Biochemist: The target is a Solimonas protein annotated as polyketide cyclase / dehydrase and lipid transport.

Target sequence: MSAAAEAQALRFEHLVQINDPADVRIEALSREQLWRGLWLRAQAPKLFIPWLDEALIENLENGQLRRSLRFGSYEVRDIVHFEGDEAVRYEVQDSESGNRFELVMRIEEPAPQRLFVRFSYEAQSQDHRADNPLGDMVRSAYRHADEDTVFRIRQLAASGVLDAH

Starting minibinder: EEEEEELERELFKLLREALRTFGRLVVLPLIFSFLDDIDDDDDDEDLIEELIEFFRRLLRRYRRRRRRR

Co-folded model of the target and the binder:
Amino acid sequence: MSAAAEAQALRFEHLVQINDPADVRIEALSREQLWRGLWLRAQAPKLFIPWLDEALIENLENGQLRRSLRFGSYEVRDIVHFEGDEAVRYEVQDSESGNRFELVMRIEEPAPQRLFVRFSYEAQSQDHRADNPLGDMVRSAYRHADEDTVFRIRQLAASGVLDAH
Amino acid sequence: EEEEEELERELFKLLREALRTFGRLVVLPLIFSFLDDIDDDDDDEDLIEELIEFFRRLLRRYRRRRRRR
């Protein structure tokens, strides 16, 4: 269990419910609105991270994005992959350490009117400690960040930004 | 025991603030980069304290930049 459990500690996911027809308190989003929100998160990251200093985004020939996101002297570089209107995959590679981080946001509709986003994380590191005491805390904080992203998408939907004009 | 619980609560609060400020793709690499730089001999409580200081400094810088806008 030990080695397999440690490998799974570097990979986690969180399913966020978007629509539930049995719960009238939840304001419904159309699938198109949800996709537009996820797409905008990649194409217009300042809508989700307002204090981002600079986003340099290059549209590649194959439909992917090459991005550089800068916070002062700190920079994150990623490649964004779009899988139709179904998923957005962010691939981050630290060129000096060789560490890789991947985030996938996938729309799932397992039943009529039941809409979800699955947030999937994979982190590969050669040098991290196997019994990282922060694992549960980090995963919990990330689950909250997932919910914050959905909340932001709902805000954009309410303002009309996600509607076809 | 109680001290470690307090440190964990503080770090969790800072992590949530950092995630709201910088996003998931920034925070996780920062954590891994930080873990790569610290002494392997540090115990868990020392690690938590060092991360708290790291995120406090990072967030303070962010607030200064916000005031300039």

Structural biologist: All structures and outcomes here come from computation, not from measurements of affinity.

Biochemist: What does F12A/L30F do to the binder?

Structural biologist: F12, in helix 1, rests against target M137, S140 and A141, and L30, in helix 2, against target Y74. The mutant is predicted to impair binding severely. F30 still meets Y74, but A12 only grazes M137, so losing the ring at 12 is a plausible cause.

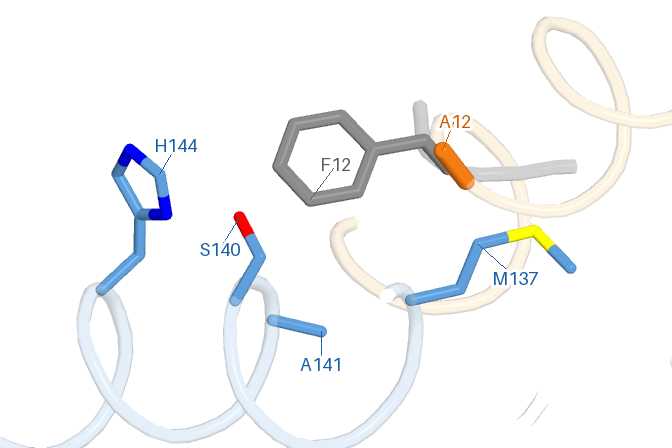
F12A near target M137, S140, A141 and H144, with the old side chain gray, the new orange and target residues blue. Throughout, dashed lines are the polar contacts of just the one model drawn; the text counts only contacts that most of the models share.

Biochemist: And L19A/D44M?

Structural biologist: L19, in helix 1, covers target A141, Y142 and A145, while D44, in helix 3, touches target P133. Predicted binding diminishes sharply. M44 keeps its contact, but A19 reaches only Y142, probably leaving a hydrophobic patch underfilled.

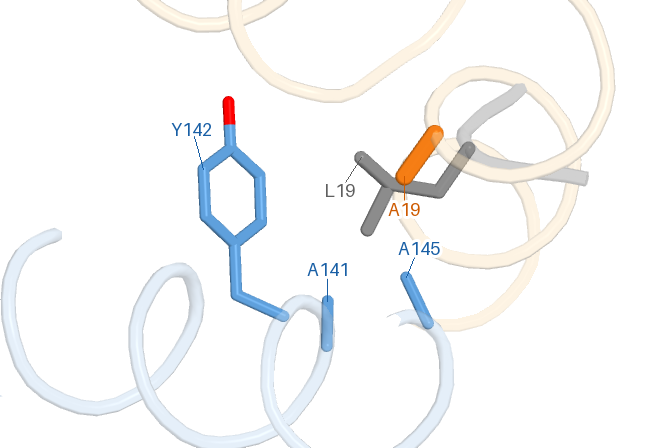
L19A beside target A141, Y142 and A145.

Biochemist: What about L30I/L47I/R69P?

Structural biologist: L30 touches target Y74, L47 in helix 3 touches target P133, and the terminal R69 pairs with target D53. Predicted binding is essentially unchanged. I30 and P69 have no lasting contacts and I47 has only faint ones, while binder I31 and L35 gain target V138 and N132. The lost contacts seem dispensable or offset.

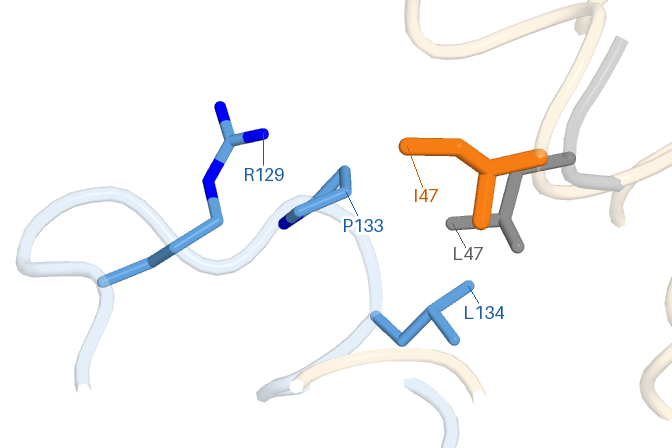
L47I near target R129, P133 and L134.

Biochemist: How does R24Y/F32Q/R65M fare?

Structural biologist: In helix 2, R24 forms a salt bridge with target D146 and hydrogen bonds with target Y142, A145 and T149, while F32 lies against target F101 and A123. R65, in helix 3, pairs with target D53. The combination is predicted to impair binding. Y24 packs and hydrogen-bonds extensively, but both salt bridges go, M65 meets target G72, and Q32 shifts to target S125. Putting a polar amide on a hydrophobic patch may be part of the cost.

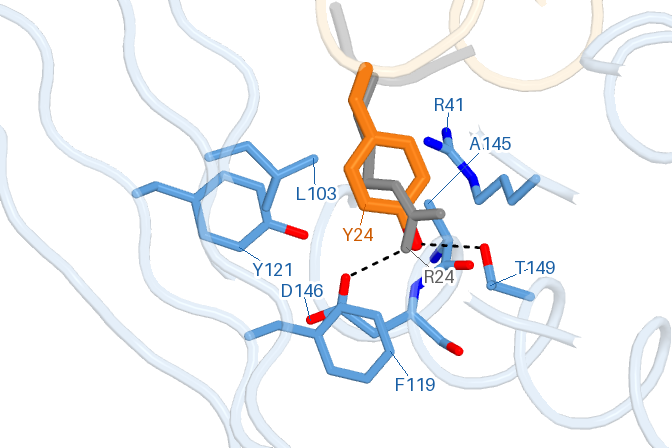
R24Y among target R41, L103, Y121, D146, T149 and their neighbors.

Biochemist: What happens with L19V/I38T/R69E?

Structural biologist: L19 spans target A141, Y142 and A145, the loop residue I38 brushes target R129, and R69 pairs with target D53. This mutant is expected to diminish binding. T38 and E69 make no stable contacts, and V19 retains only Y142. Since the R69 salt bridge was lost harmlessly before, I suspect valine's shorter reach.

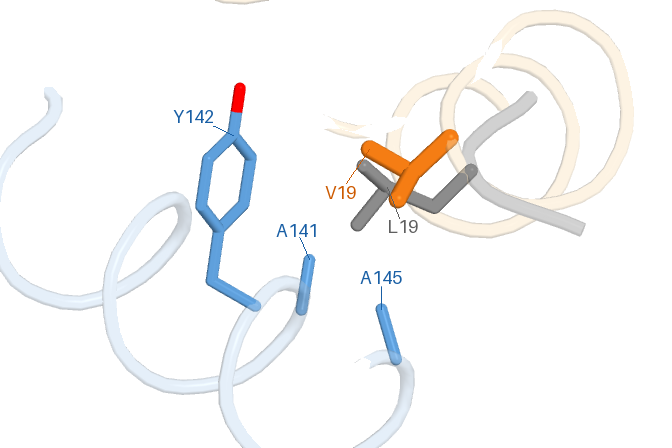
L19V beside target A141, Y142 and A145.

Biochemist: And if the mutant is L19A/L47K?

Structural biologist: These leucines contact the target's A141/Y142/A145 patch and P133, respectively. The prediction is a large loss of binding. A19 again keeps only Y142, and K47 leaves the interface. Two steep losses share L19A, which implicates it without isolating it.

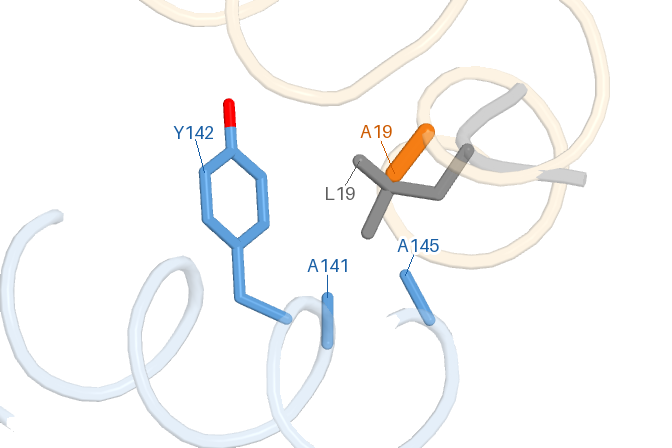
L19A with target A141, Y142 and A145.

Biochemist: What of F22T/L47Q?

Structural biologist: F22, in helix 1, leans on target F71, and L47 on target P133. Together the substitutions are predicted to impair binding greatly. T22 still touches F71 but cannot offer aromatic packing, and Q47 loses contact. Either hydrophobic loss could be responsible.

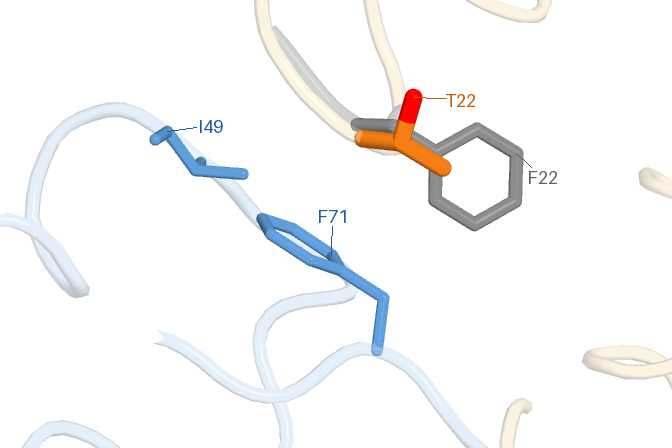
F22T near target I49 and F71.

Biochemist: How about L11F/R16D?

Structural biologist: Both are in helix 1, with L11 against target M137 and R16 against target H144. Modelled binding is heavily diminished. F11 keeps M137 and D16 hydrogen-bonds to H144, but binder F12 and L15 lose M137. The bulkier ring or the reversed charge may unseat the helix.

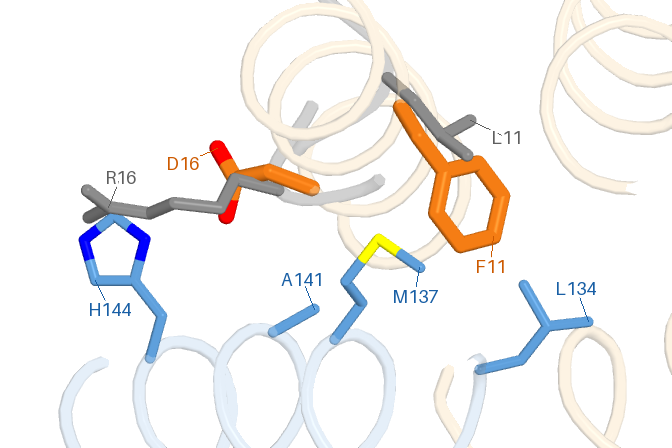
L11F and R16D near target L134, M137, A141 and H144.

Biochemist: What does R24K/P29M/R66K give?

Structural biologist: R24 pairs with target D146, P29 in helix 2 touches only target F101, and R66 in helix 3 lies against target W51. This mutant is predicted to improve binding, and it becomes the parent sequence. K24 preserves the salt bridge, K66 adds one with target D53, and M29 reaches target V76 and V92 as well as F101. Methionine probably fills that hydrophobic surface better, though the credit cannot be divided.

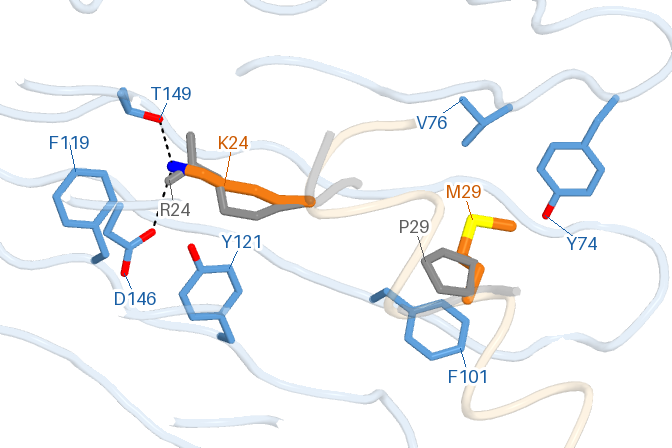
R24K and P29M among target V76, F101, Y121, D146 and their neighbors.

Biochemist: From that parent, what about L51F/Y62W?

Structural biologist: Both belong to helix 3. L51 contacts target L134, while Y62 sits against target W51 and F71, hydrogen-bonding to the W51 backbone and to target D53. The pair is predicted to diminish binding. Packing persists, and W62 adds target G72, but both hydrogen bonds vanish. The tyrosine hydroxyl may matter more than extra bulk.

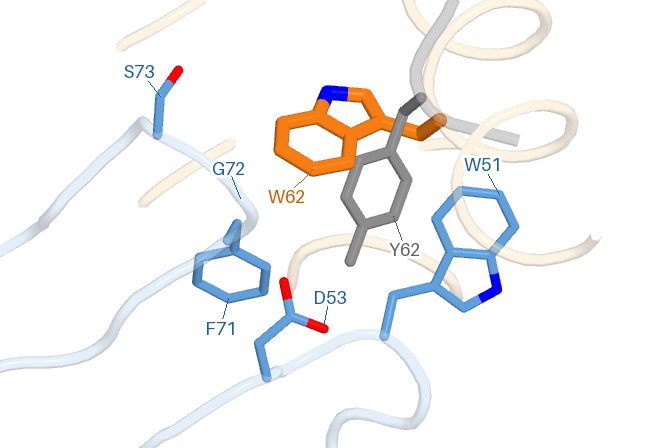
Y62W near target W51, D53, F71, G72 and S73.

Biochemist: And L19F/M29N/D36E?

Structural biologist: L19 covers target A141, Y142 and A145, M29 spans target V76, V92 and F101, and D36, in helix 2, just reaches target N99. Predicted binding is badly impaired. F19 keeps leucine's partners and E36 hydrogen-bonds to N99, but N29 retains only F101. A short polar residue probably suits that surface poorly, although the ring at 19 might also fit badly.

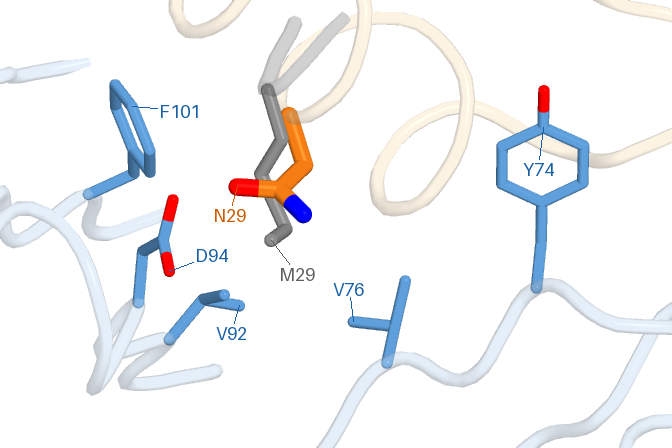
M29N near target Y74, V76, V92, D94 and F101.

Biochemist: What comes of L25E/F32I?

Structural biologist: L25, in helix 2, contacts target Y90, V92, E102 and L103, and F32 contacts target L10, F101 and A123. The substitutions are predicted to boost binding, and both pass into the new parent sequence. E25 forms salt bridges with target R41 and R67, which likely outweigh the repulsion from target D78 nearby. I32 keeps hydrophobic contact with F101 and A123 and adds target N99. Neither change is tested alone.

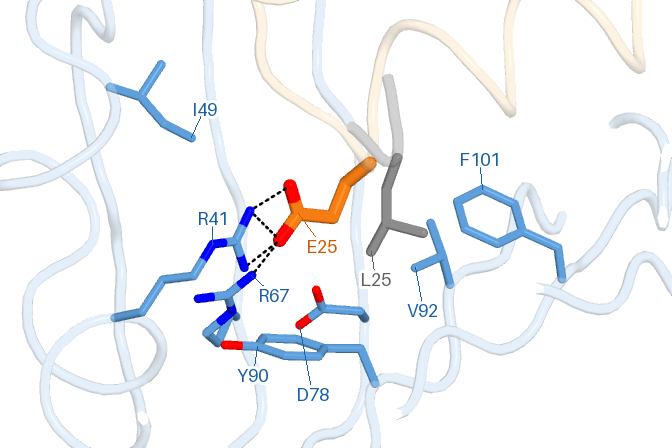
L25E among target R41, R67, D78, Y90, V92 and their neighbors.

Biochemist: How does L15M/L19W compare with that?

Structural biologist: L15, in helix 1, touches target M137, V138 and A141, next to L19 on target A141, Y142 and A145. A steep drop in binding is predicted. W19 adds target H144 and a hydrogen bond to Y142, but M15 slips off M137 and V138, and binder F12 and R16 lose contacts. Tryptophan may be too large for helix 1 to sit properly.

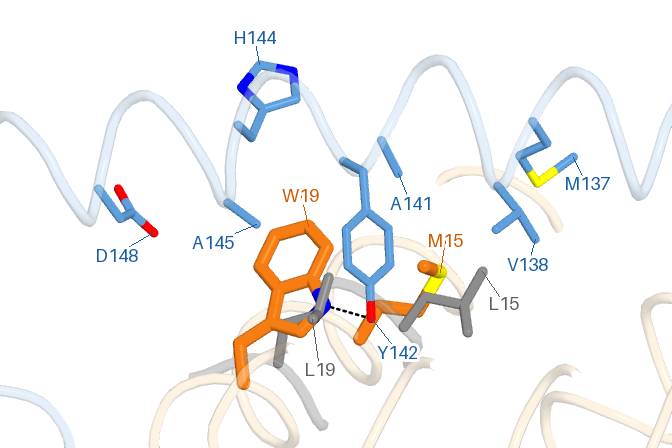
L19W and L15M along the target helix bearing M137, V138, A141, Y142 and A145.

Biochemist: What about K24P/L28M/D36N?

Structural biologist: K24 bonds with target D146 and T149, L28 in helix 2 lies against target F101 and Y121, and D36 hydrogen-bonds to target N99. Predicted binding holds about level, so the parent stays. P24 gives up D146 and T149, though the backbone at 24 and 28 still hydrogen-bonds to target Y142. M28 adds packing with target L10, F12 and Y142, and N36 adds a bond to the target Q126 backbone. These gains may compensate, or the salt bridge may matter little.

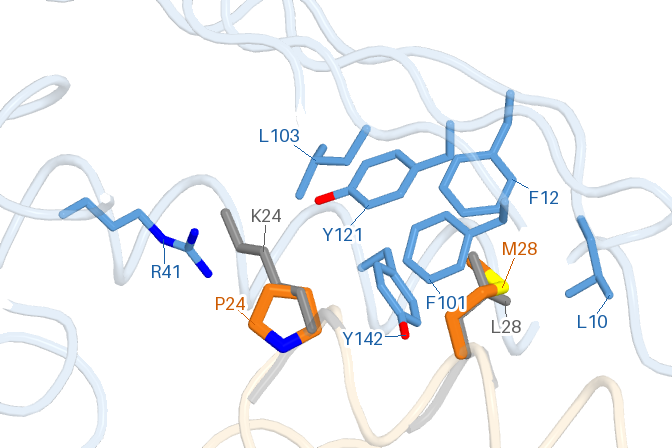
K24P and L28M among target L10, F12, R41, F101, Y121 and Y142.

Biochemist: And F12Y/R65D?

Structural biologist: Binder F12 now rests on target S140 and A141, while R65 only skims target G72. No real change in binding is predicted, and the parent is kept. Y12 holds the same contacts, suggesting that either ring serves. D65 makes none, but there was little to lose.

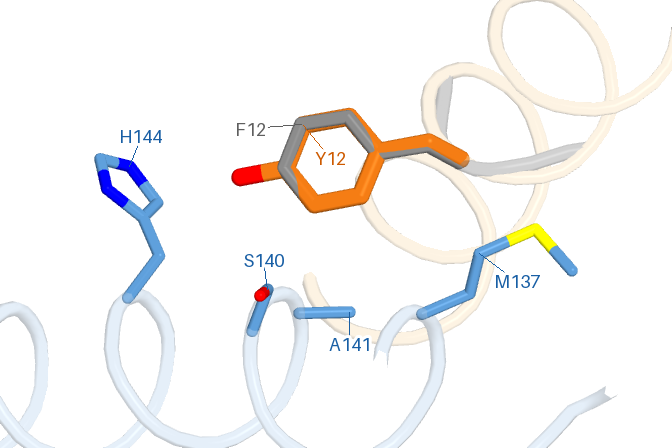
F12Y near target M137, S140, A141 and H144.

Biochemist: What does R20E/D36N do?

Structural biologist: R20, in helix 1, has only marginal contact with target W51 and D148, and D36 hydrogen-bonds to target N99. Binding is predicted to stay much the same, so neither is adopted. E20 brings a like charge near D148, while N36 keeps N99 and adds target Q126. The effects may be small or may cancel.

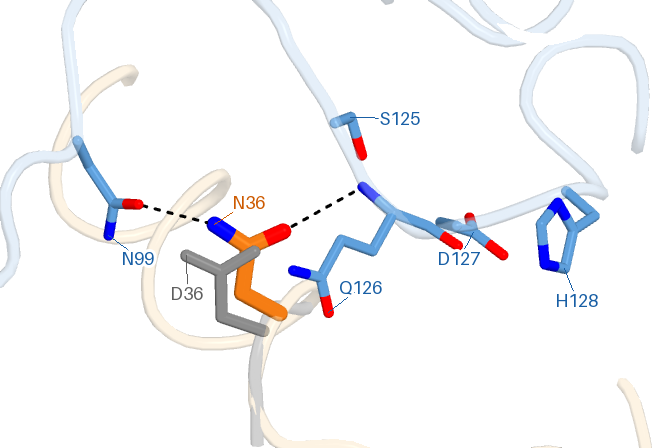
D36N near target N99, S125, Q126, D127 and H128.

Biochemist: Which design is best overall?

Structural biologist: The parent carrying R24K/L25E/P29M/F32I/R66K. It is predicted to improve binding greatly over the start, and its modelled interface is confident.

Final sequence: EEEEEELERELFKLLREALRTFGKEVVLMLIISFLDDIDDDDDDEDLIEELIEFFRRLLRRYRRRKRRR

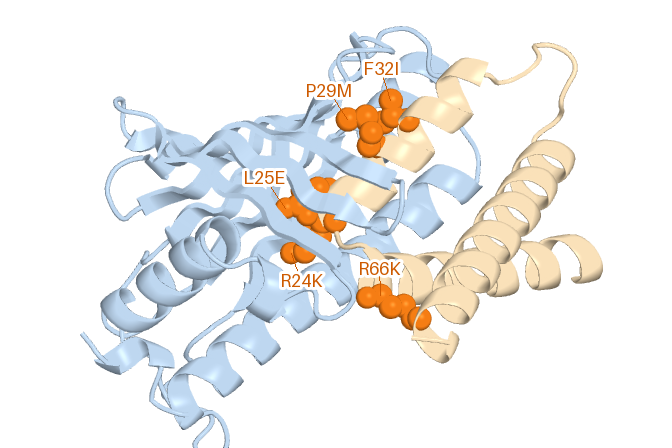
The final complex, with the target pale blue, the binder pale orange and side chains differing from the start as orange spheres.

Biochemist: So what does this target want from a binder?

Structural biologist: The predictions favor hydrophobic packing with a few well-placed polar partners, though every mutant combines substitutions, so each preference is an inference. In helix 1, they favor leucines at 11, 15 and 19 and an aromatic ring at 12 along the target helix from M137 to A145, plus F22 against target F71.

In helix 2, they favor glutamate at 25 facing target R41 and R67, and hydrophobic side chains at 28, 29 and 32 around target F101, as in L28, M29 and I32. Lysine at 24 suits target D146, although proline is tolerated alongside other changes. In helix 3, they favor leucine or isoleucine at 47 near target L134, with Y62 and K66 engaging target W51 and D53. Positions 20, 36, 65 and 69 look more forgiving.

The changes to avoid, judging by the predicted losses, are smaller or bulkier residues at 19, alanine at 12, tryptophan at 62, and polar replacements at 22, 29, 32 or 47.